# Side-chain replacements in a minibinder against a phage major capsid protein

The target was a phage major capsid protein from the Terrabacteria group, possibly a single domain of it.

Target sequence: STHGTAGWLDEGKPYTESDEAFTQVNLSAFKLGTFLKISEELLNDAAFNVEQYLAVEFARRIGAAEEEAFLTGDGKGKPTGIFTASGGGEKAVTAGKATDITADELIDLHYGLRAPYRKNAVWLMNDSTVKTIRKLKDGNGQYLWQPALTAGTPDLVLGRPVHTSTFVPEIKAGASTVAFGDLSYYWIADRQGRSFKRLNELFATTGQVGFLASQRLDGKLVLPEAVKLLTQKAGA

Starting minibinder: MDLDDFEYVVYPYGADKDYDKYIDNHPLPRIGFDKNGNPVKLTKEEYKKIIKEYFKRKSFKYLIKKFFKR

All structures and effects of sequence changes described here were computed, not measured.

## Round 1: Y11M+Y13L

Y11M+Y13L reduced predicted binding relative to the parent sequence, the best design so far. In the binder's first strand and the following loop, Tyr11 and Tyr13 had hydrogen-bonded to target Asp190 and Glu67, respectively. Methionine and leucine kept the backbone pairing but lacked hydroxyls for these bonds, and either replacement could have been responsible.

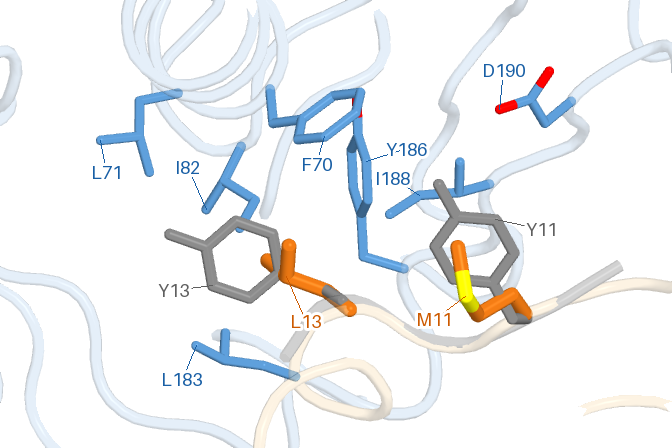
Y11M and Y13L near target Phe70, Ile188 and Asp190, with old side chains gray, new ones orange and target residues blue. Throughout, dashed lines are the polar contacts of just the one model drawn; some don't hold up in repeat predictions, and the text doesn't count them.

## Round 2: P12L+R30E

P12L+R30E was computed to be strongly unfavorable, and the variant could not be placed reliably on the target. Binder Pro12 had rested against target Ser184, while loop residue Arg30 had no consistent partner. Losing proline's rigidity or reversing the charge might have mattered, but no dependable contacts remained to tell.

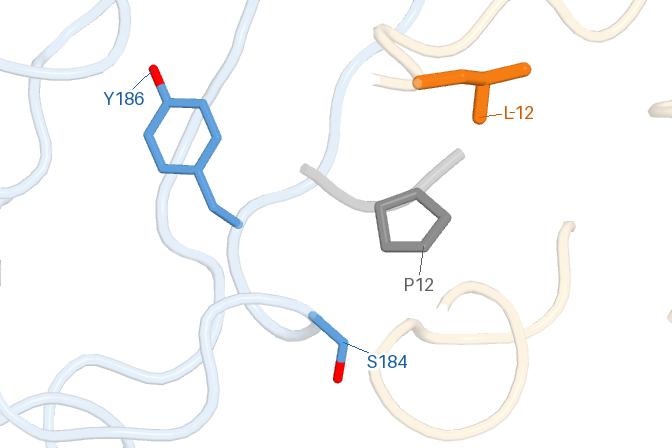
P12L, overlaid on the parent's pose, beside target Ser184 and Tyr186.

## Round 3: E7D+F67H

Predicted binding was essentially unchanged by E7D+F67H. Binder position 7 only grazed target Arg191 with either acid. In the binder's third helix, His67 kept phenylalanine's contact with target Phe196 but lost Arg198, suggesting that a smaller, more polar ring could serve.

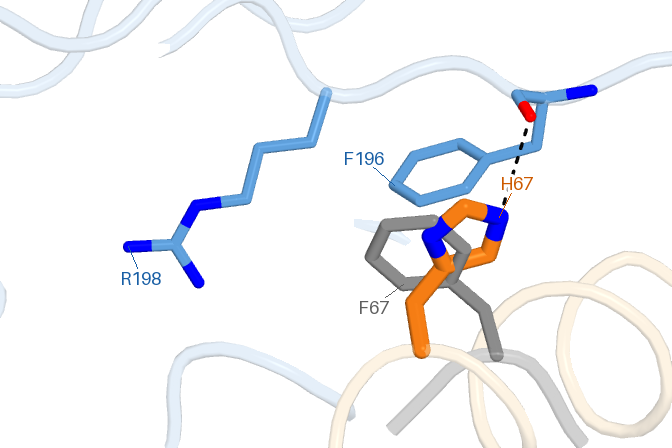
F67H beside target Phe196 and Arg198.

## Round 4: P39K+F60W

P39K+F60W improved predicted binding and became the parent sequence. In the binder's third helix, Trp60 gave up phenylalanine's contacts with target Ala55 and Phe58 but reached Ser195, Ser214 and Gln215. It also hydrogen-bonded to Gln215, which a phenyl ring cannot do.

In the third strand, Lys39 only brushed target Thr23, where proline had nestled. Tryptophan therefore seemed the likelier contributor, though neither replacement was tested alone.

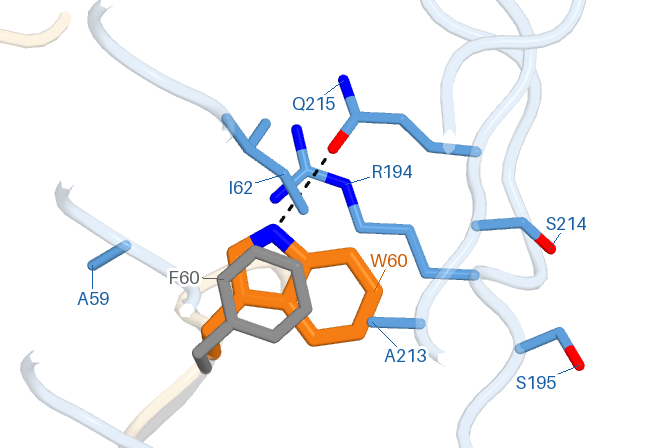
F60W among target Ile62, Arg194, Ser195, Ser214 and Gln215.

## Round 5: H26L+W60F

With H26L+W60F, predicted binding was reduced. Binder Leu26, in a loop, lay against target Asn120 and Ser184 as histidine had, while Phe60 gave up the bond to target Gln215. The binder's N-terminus also lost its hold on target Gln192. A greasy leucine beside polar residues, the smaller ring, or both may have contributed.

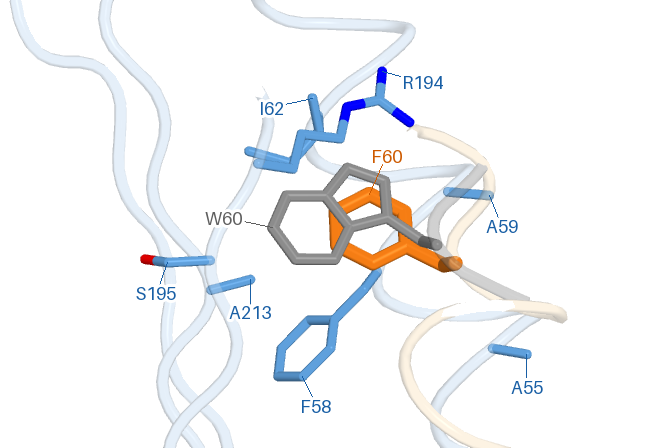
W60F among target Ala55, Phe58, Ile62 and Arg194.

## Round 6: L3I+F68V

L3I+F68V sharply reduced predicted binding. Binder Ile3 preserved leucine's contacts with target Gln192. Near the end of the third helix, however, Phe68 had covered target Val50, Glu51, Leu54, Phe196 and Phe211, and valine reached only Glu51. Leaving that largely hydrophobic patch unfilled was the probable cause.

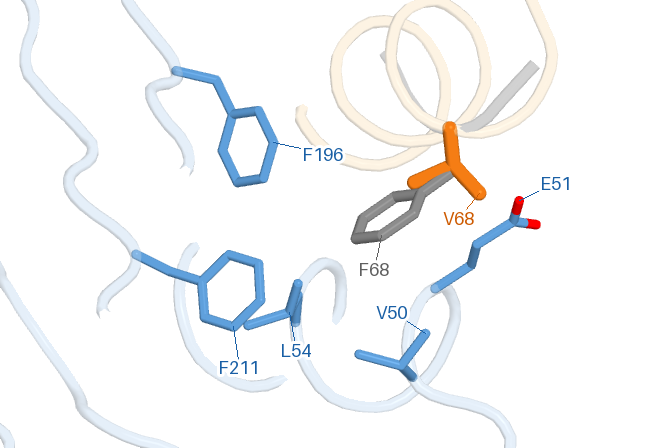
F68V facing target Val50, Glu51, Leu54, Phe196 and Phe211.

## Round 7: P12H+K61H

The pair P12H+K61H was computed to be unfavorable. Binder His12 still met target Ser184, and His61 in the third helix still met target Ala55, so these contacts did not explain the result. Neighboring binder Tyr13 lost touch with target Ile188, but whether that mattered was unclear.

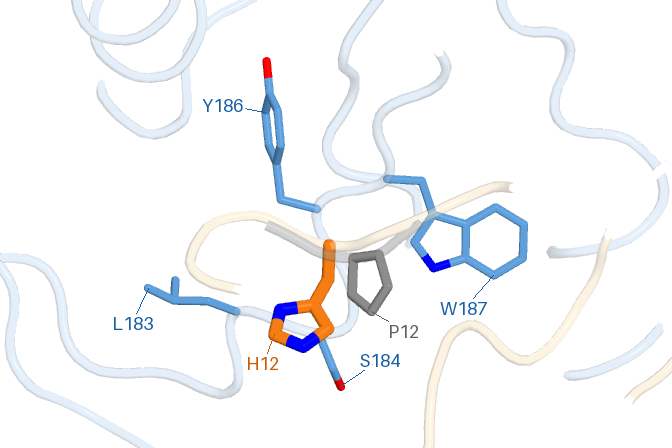
P12H near target Leu183, Ser184, Tyr186 and Trp187.

## Round 8: E7L+K39A

E7L+K39A left predicted binding about the same. In this parent, binder Glu7 formed a salt bridge with target Arg191. Leucine lost it but still leaned on the arginine and kept the backbone bond to target Gln192. Binder position 39 remained peripheral as alanine, so neither charge appeared essential.

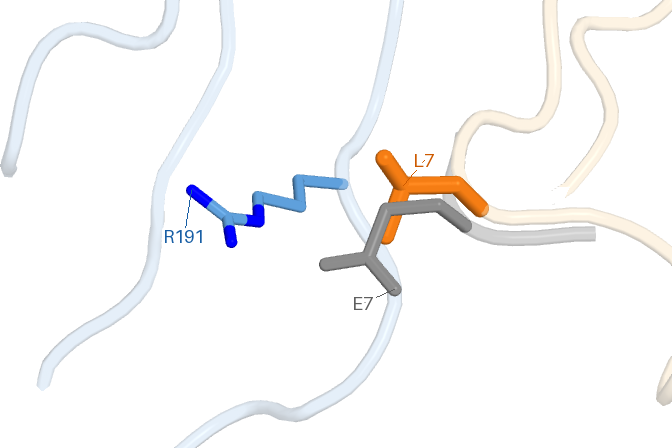
E7L beside target Arg191.

## Round 9: F33I+K58H

F33I+K58H was computed to be roughly neutral. In the binder's second strand, Ile33 lost phenylalanine's contacts with target Phe22 and Leu27. In the second helix, His58 kept the backbone bond to target Arg194 but lost lysine's salt bridge with target Asp190. Removing a positive charge near Arg194 may have offset that loss.

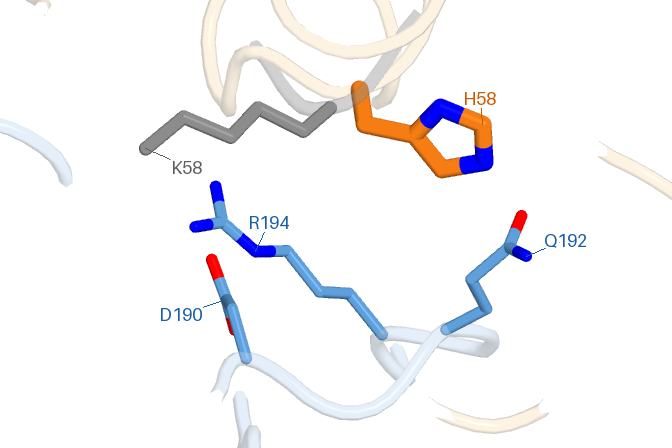
K58H near target Asp190, Gln192 and Arg194.

## Round 10: Y13F+F67V

Predicted binding fell with Y13F+F67V. Without its hydroxyl, binder Phe13 lost target Glu67, though it stayed against Phe70, Leu183, Tyr186 and Ile188. Binder Val67 touched target Phe196 but not Arg198. Histidine had lost Arg198 without penalty, so valine's small, branched shape, a poor fit for helices, was a more plausible factor. The two replacements could not be separated.

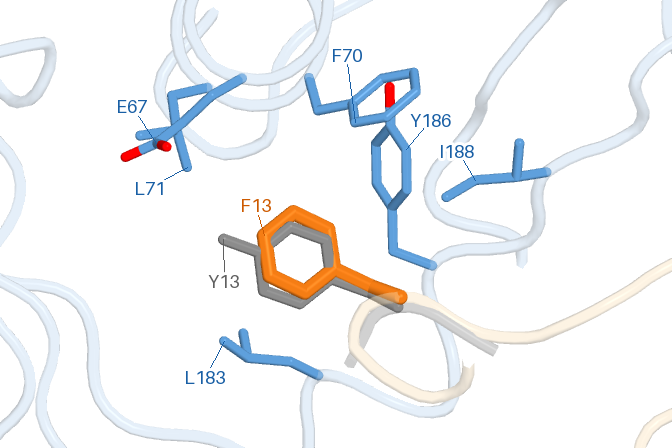
Y13F among target Glu67, Phe70, Leu183, Tyr186 and Ile188.

## Round 11: P29E+W60F

P29E+W60F was computed to be very unfavorable. Binder Pro29, in a loop, had lain against target Trp187, which glutamate hardly reached. Phe60 again lacked the bond to target Gln215. The drop exceeded that of round 5, which shared W60F, hinting that a flexible, charged residue substituted poorly for proline against an aromatic ring.

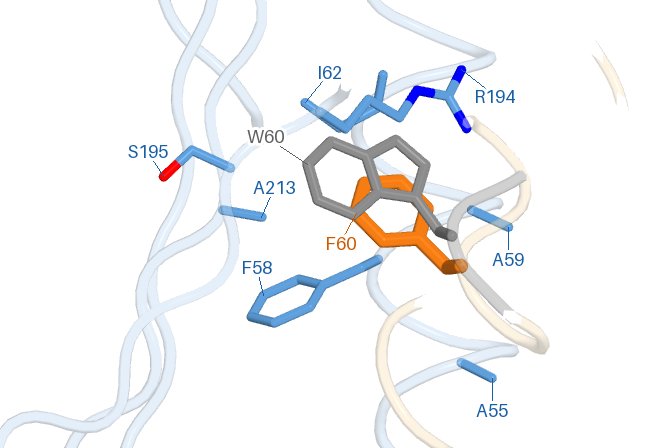
W60F near target Ala55, Phe58, Ala59 and Ala213.

## Round 12: Y8I+L28V

Y8I+L28V was computed to be favorable and was carried forward as the parent sequence. In the binder's first strand, Tyr8 had touched target Ala29 and Arg191, whereas isoleucine sat against Ala189 and Arg191. Its branched side chain suits a strand and may have steadied the pairing with the target.

In the loop, Val28 skimmed target Gly12, where leucine had no regular contact, and nearby binder His26 gained hydrogen bonds to target Asp182 and Ser184. Either replacement could have supplied the gain.

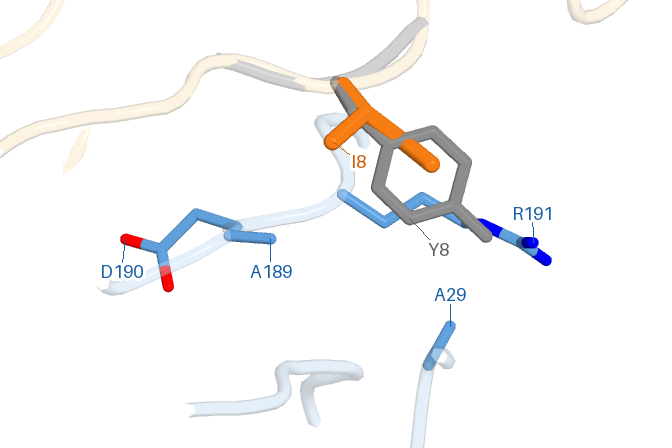
Y8I near target Ala29, Ala189, Asp190 and Arg191.

## Round 13: P29W+K58Y

P29W+K58Y greatly reduced predicted binding. Binder Trp29 kept target Trp187 and added Tyr185, while binder Tyr58 kept target Arg194 and gained a hydrogen bond to Gln192. These additions did not account for the drop. Small contacts disappeared elsewhere, so the bulky rings, or the loss of proline's constraint, may have disturbed the fit.

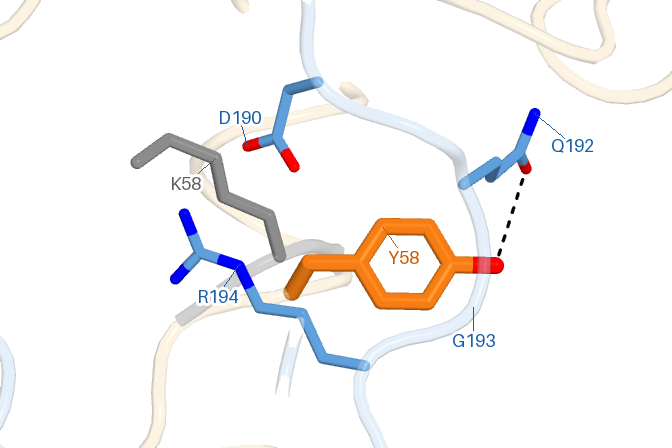
K58Y near target Asp190, Gln192, Gly193 and Arg194.

## Round 14: W60F+I64V

W60F+I64V made little difference to predicted binding. Binder Phe60 lost the bond to target Gln215 but regained Ala55, Phe58 and Ala59. One helical turn away, Val64 kept isoleucine's contacts with target Leu54, Ala55 and Phe196, exchanging Phe58 for Glu51. Tryptophan was thus dispensable in this setting, which cast more suspicion on H26L and P29E in rounds 5 and 11.

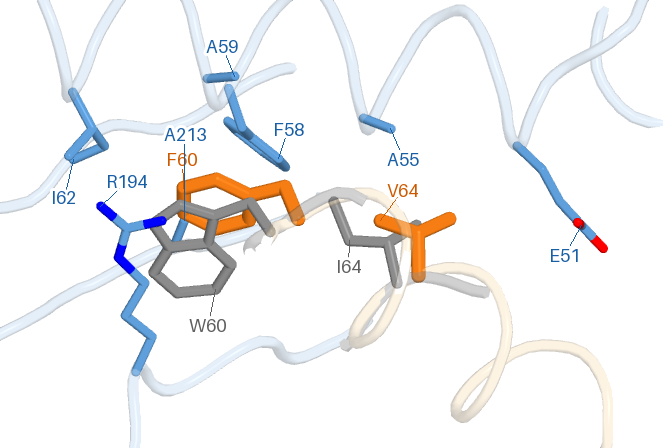
W60F and I64V near target Glu51, Ala55, Phe58, Ile62 and Arg194.

## Round 15: Y13L+Y19V

Predicted binding was effectively unchanged with Y13L+Y19V. Binder Leu13 lost target Glu67 but retained the hydrophobic contacts and the backbone bond to target Tyr186. Position 19, in the first helix, had no lasting target contact before or after. The Glu67 bond therefore looked optional, pointing tentatively to Y11M and F67V in rounds 1 and 10.

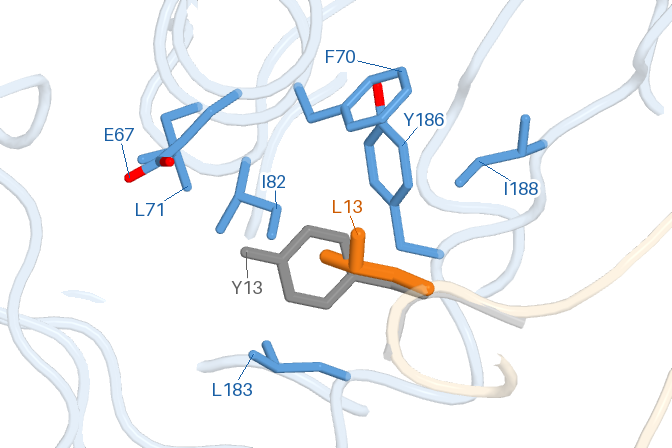
Y13L among target Glu67, Phe70, Leu183, Tyr186 and Ile188.

## Round 16: F6D+F67Y

A large reduction in predicted binding followed F6D+F67Y. In the binder's N-terminal loop, Asp6 lost phenylalanine's backbone bond to target Gln192, and neighboring Glu7 lost its salt bridge with target Arg191. Binder Tyr67 kept target Phe196 but lost Arg198, as the tolerated histidine had. A disturbed N-terminal segment was a plausible cause, though the added hydroxyl could not be excluded.

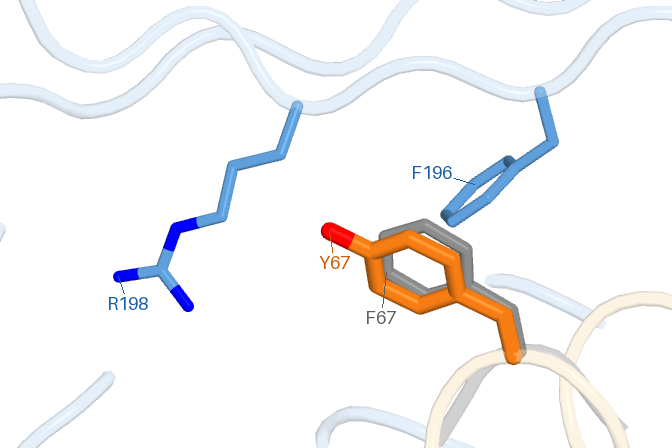
F67Y beside target Phe196 and Arg198.

## Round 17: P29D+I64V

P29D+I64V was computed to be unfavorable. Binder Asp29 scarcely reached target Trp187, and nearby His26 lost its bonds to target Asp182 and Ser184. Binder Val64 made the same contacts as in the neutral round 14, so losing proline was the likelier cause.

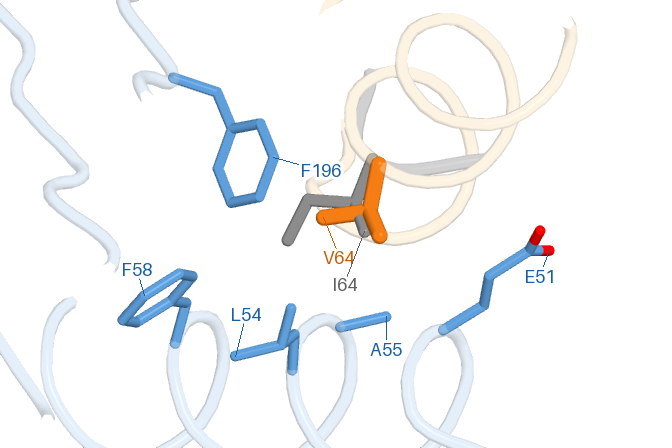
I64V among target Glu51, Leu54, Ala55, Phe58 and Phe196.

## The resulting design

The best design came from round 12 and carried Y8I+L28V+P39K+F60W. Its interface was modelled with confidence, and its predicted binding was greatly improved over the start.

Final sequence: MDLDDFEIVVYPYGADKDYDKYIDNHPVPRIGFDKNGNKVKLTKEEYKKIIKEYFKRKSWKYLIKKFFKR

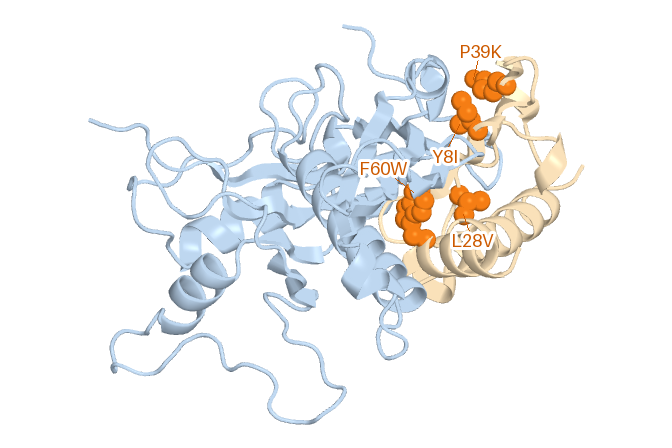
The final complex, with the target pale blue, the binder pale orange and side chains differing from the start as orange spheres.

## What the predictions favored for this target

The predictions favored a binder whose first strand and following loop paired, backbone to backbone, with the target from Tyr186 to Gln192. The best design had isoleucine at binder position 8, tyrosine at 11 to bond with target Asp190, and proline at 12. Position 13 appeared to need a hydrophobic side chain near target Phe70 and Leu183, with tyrosine or leucine serving.

The binder's third helix supplied the other main surface. The predictions favored a large aromatic at 68 against target Leu54, Phe196 and Phe211, isoleucine or valine at 64, and phenylalanine or histidine at 67. Position 60 suited tryptophan, although phenylalanine sufficed alongside Val64. In the binder's central loop, they favored Pro29 against target Trp187 and His26 near target Asp182 and Ser184.

The changes to avoid were shrinking binder Phe68, replacing Pro12 or Pro29, and putting aspartate at position 6, although each was seen only in a pair. Charges at binder positions 7, 39 and 58 seemed optional, and extra contacts from bulky rings did not by themselves improve predicted binding.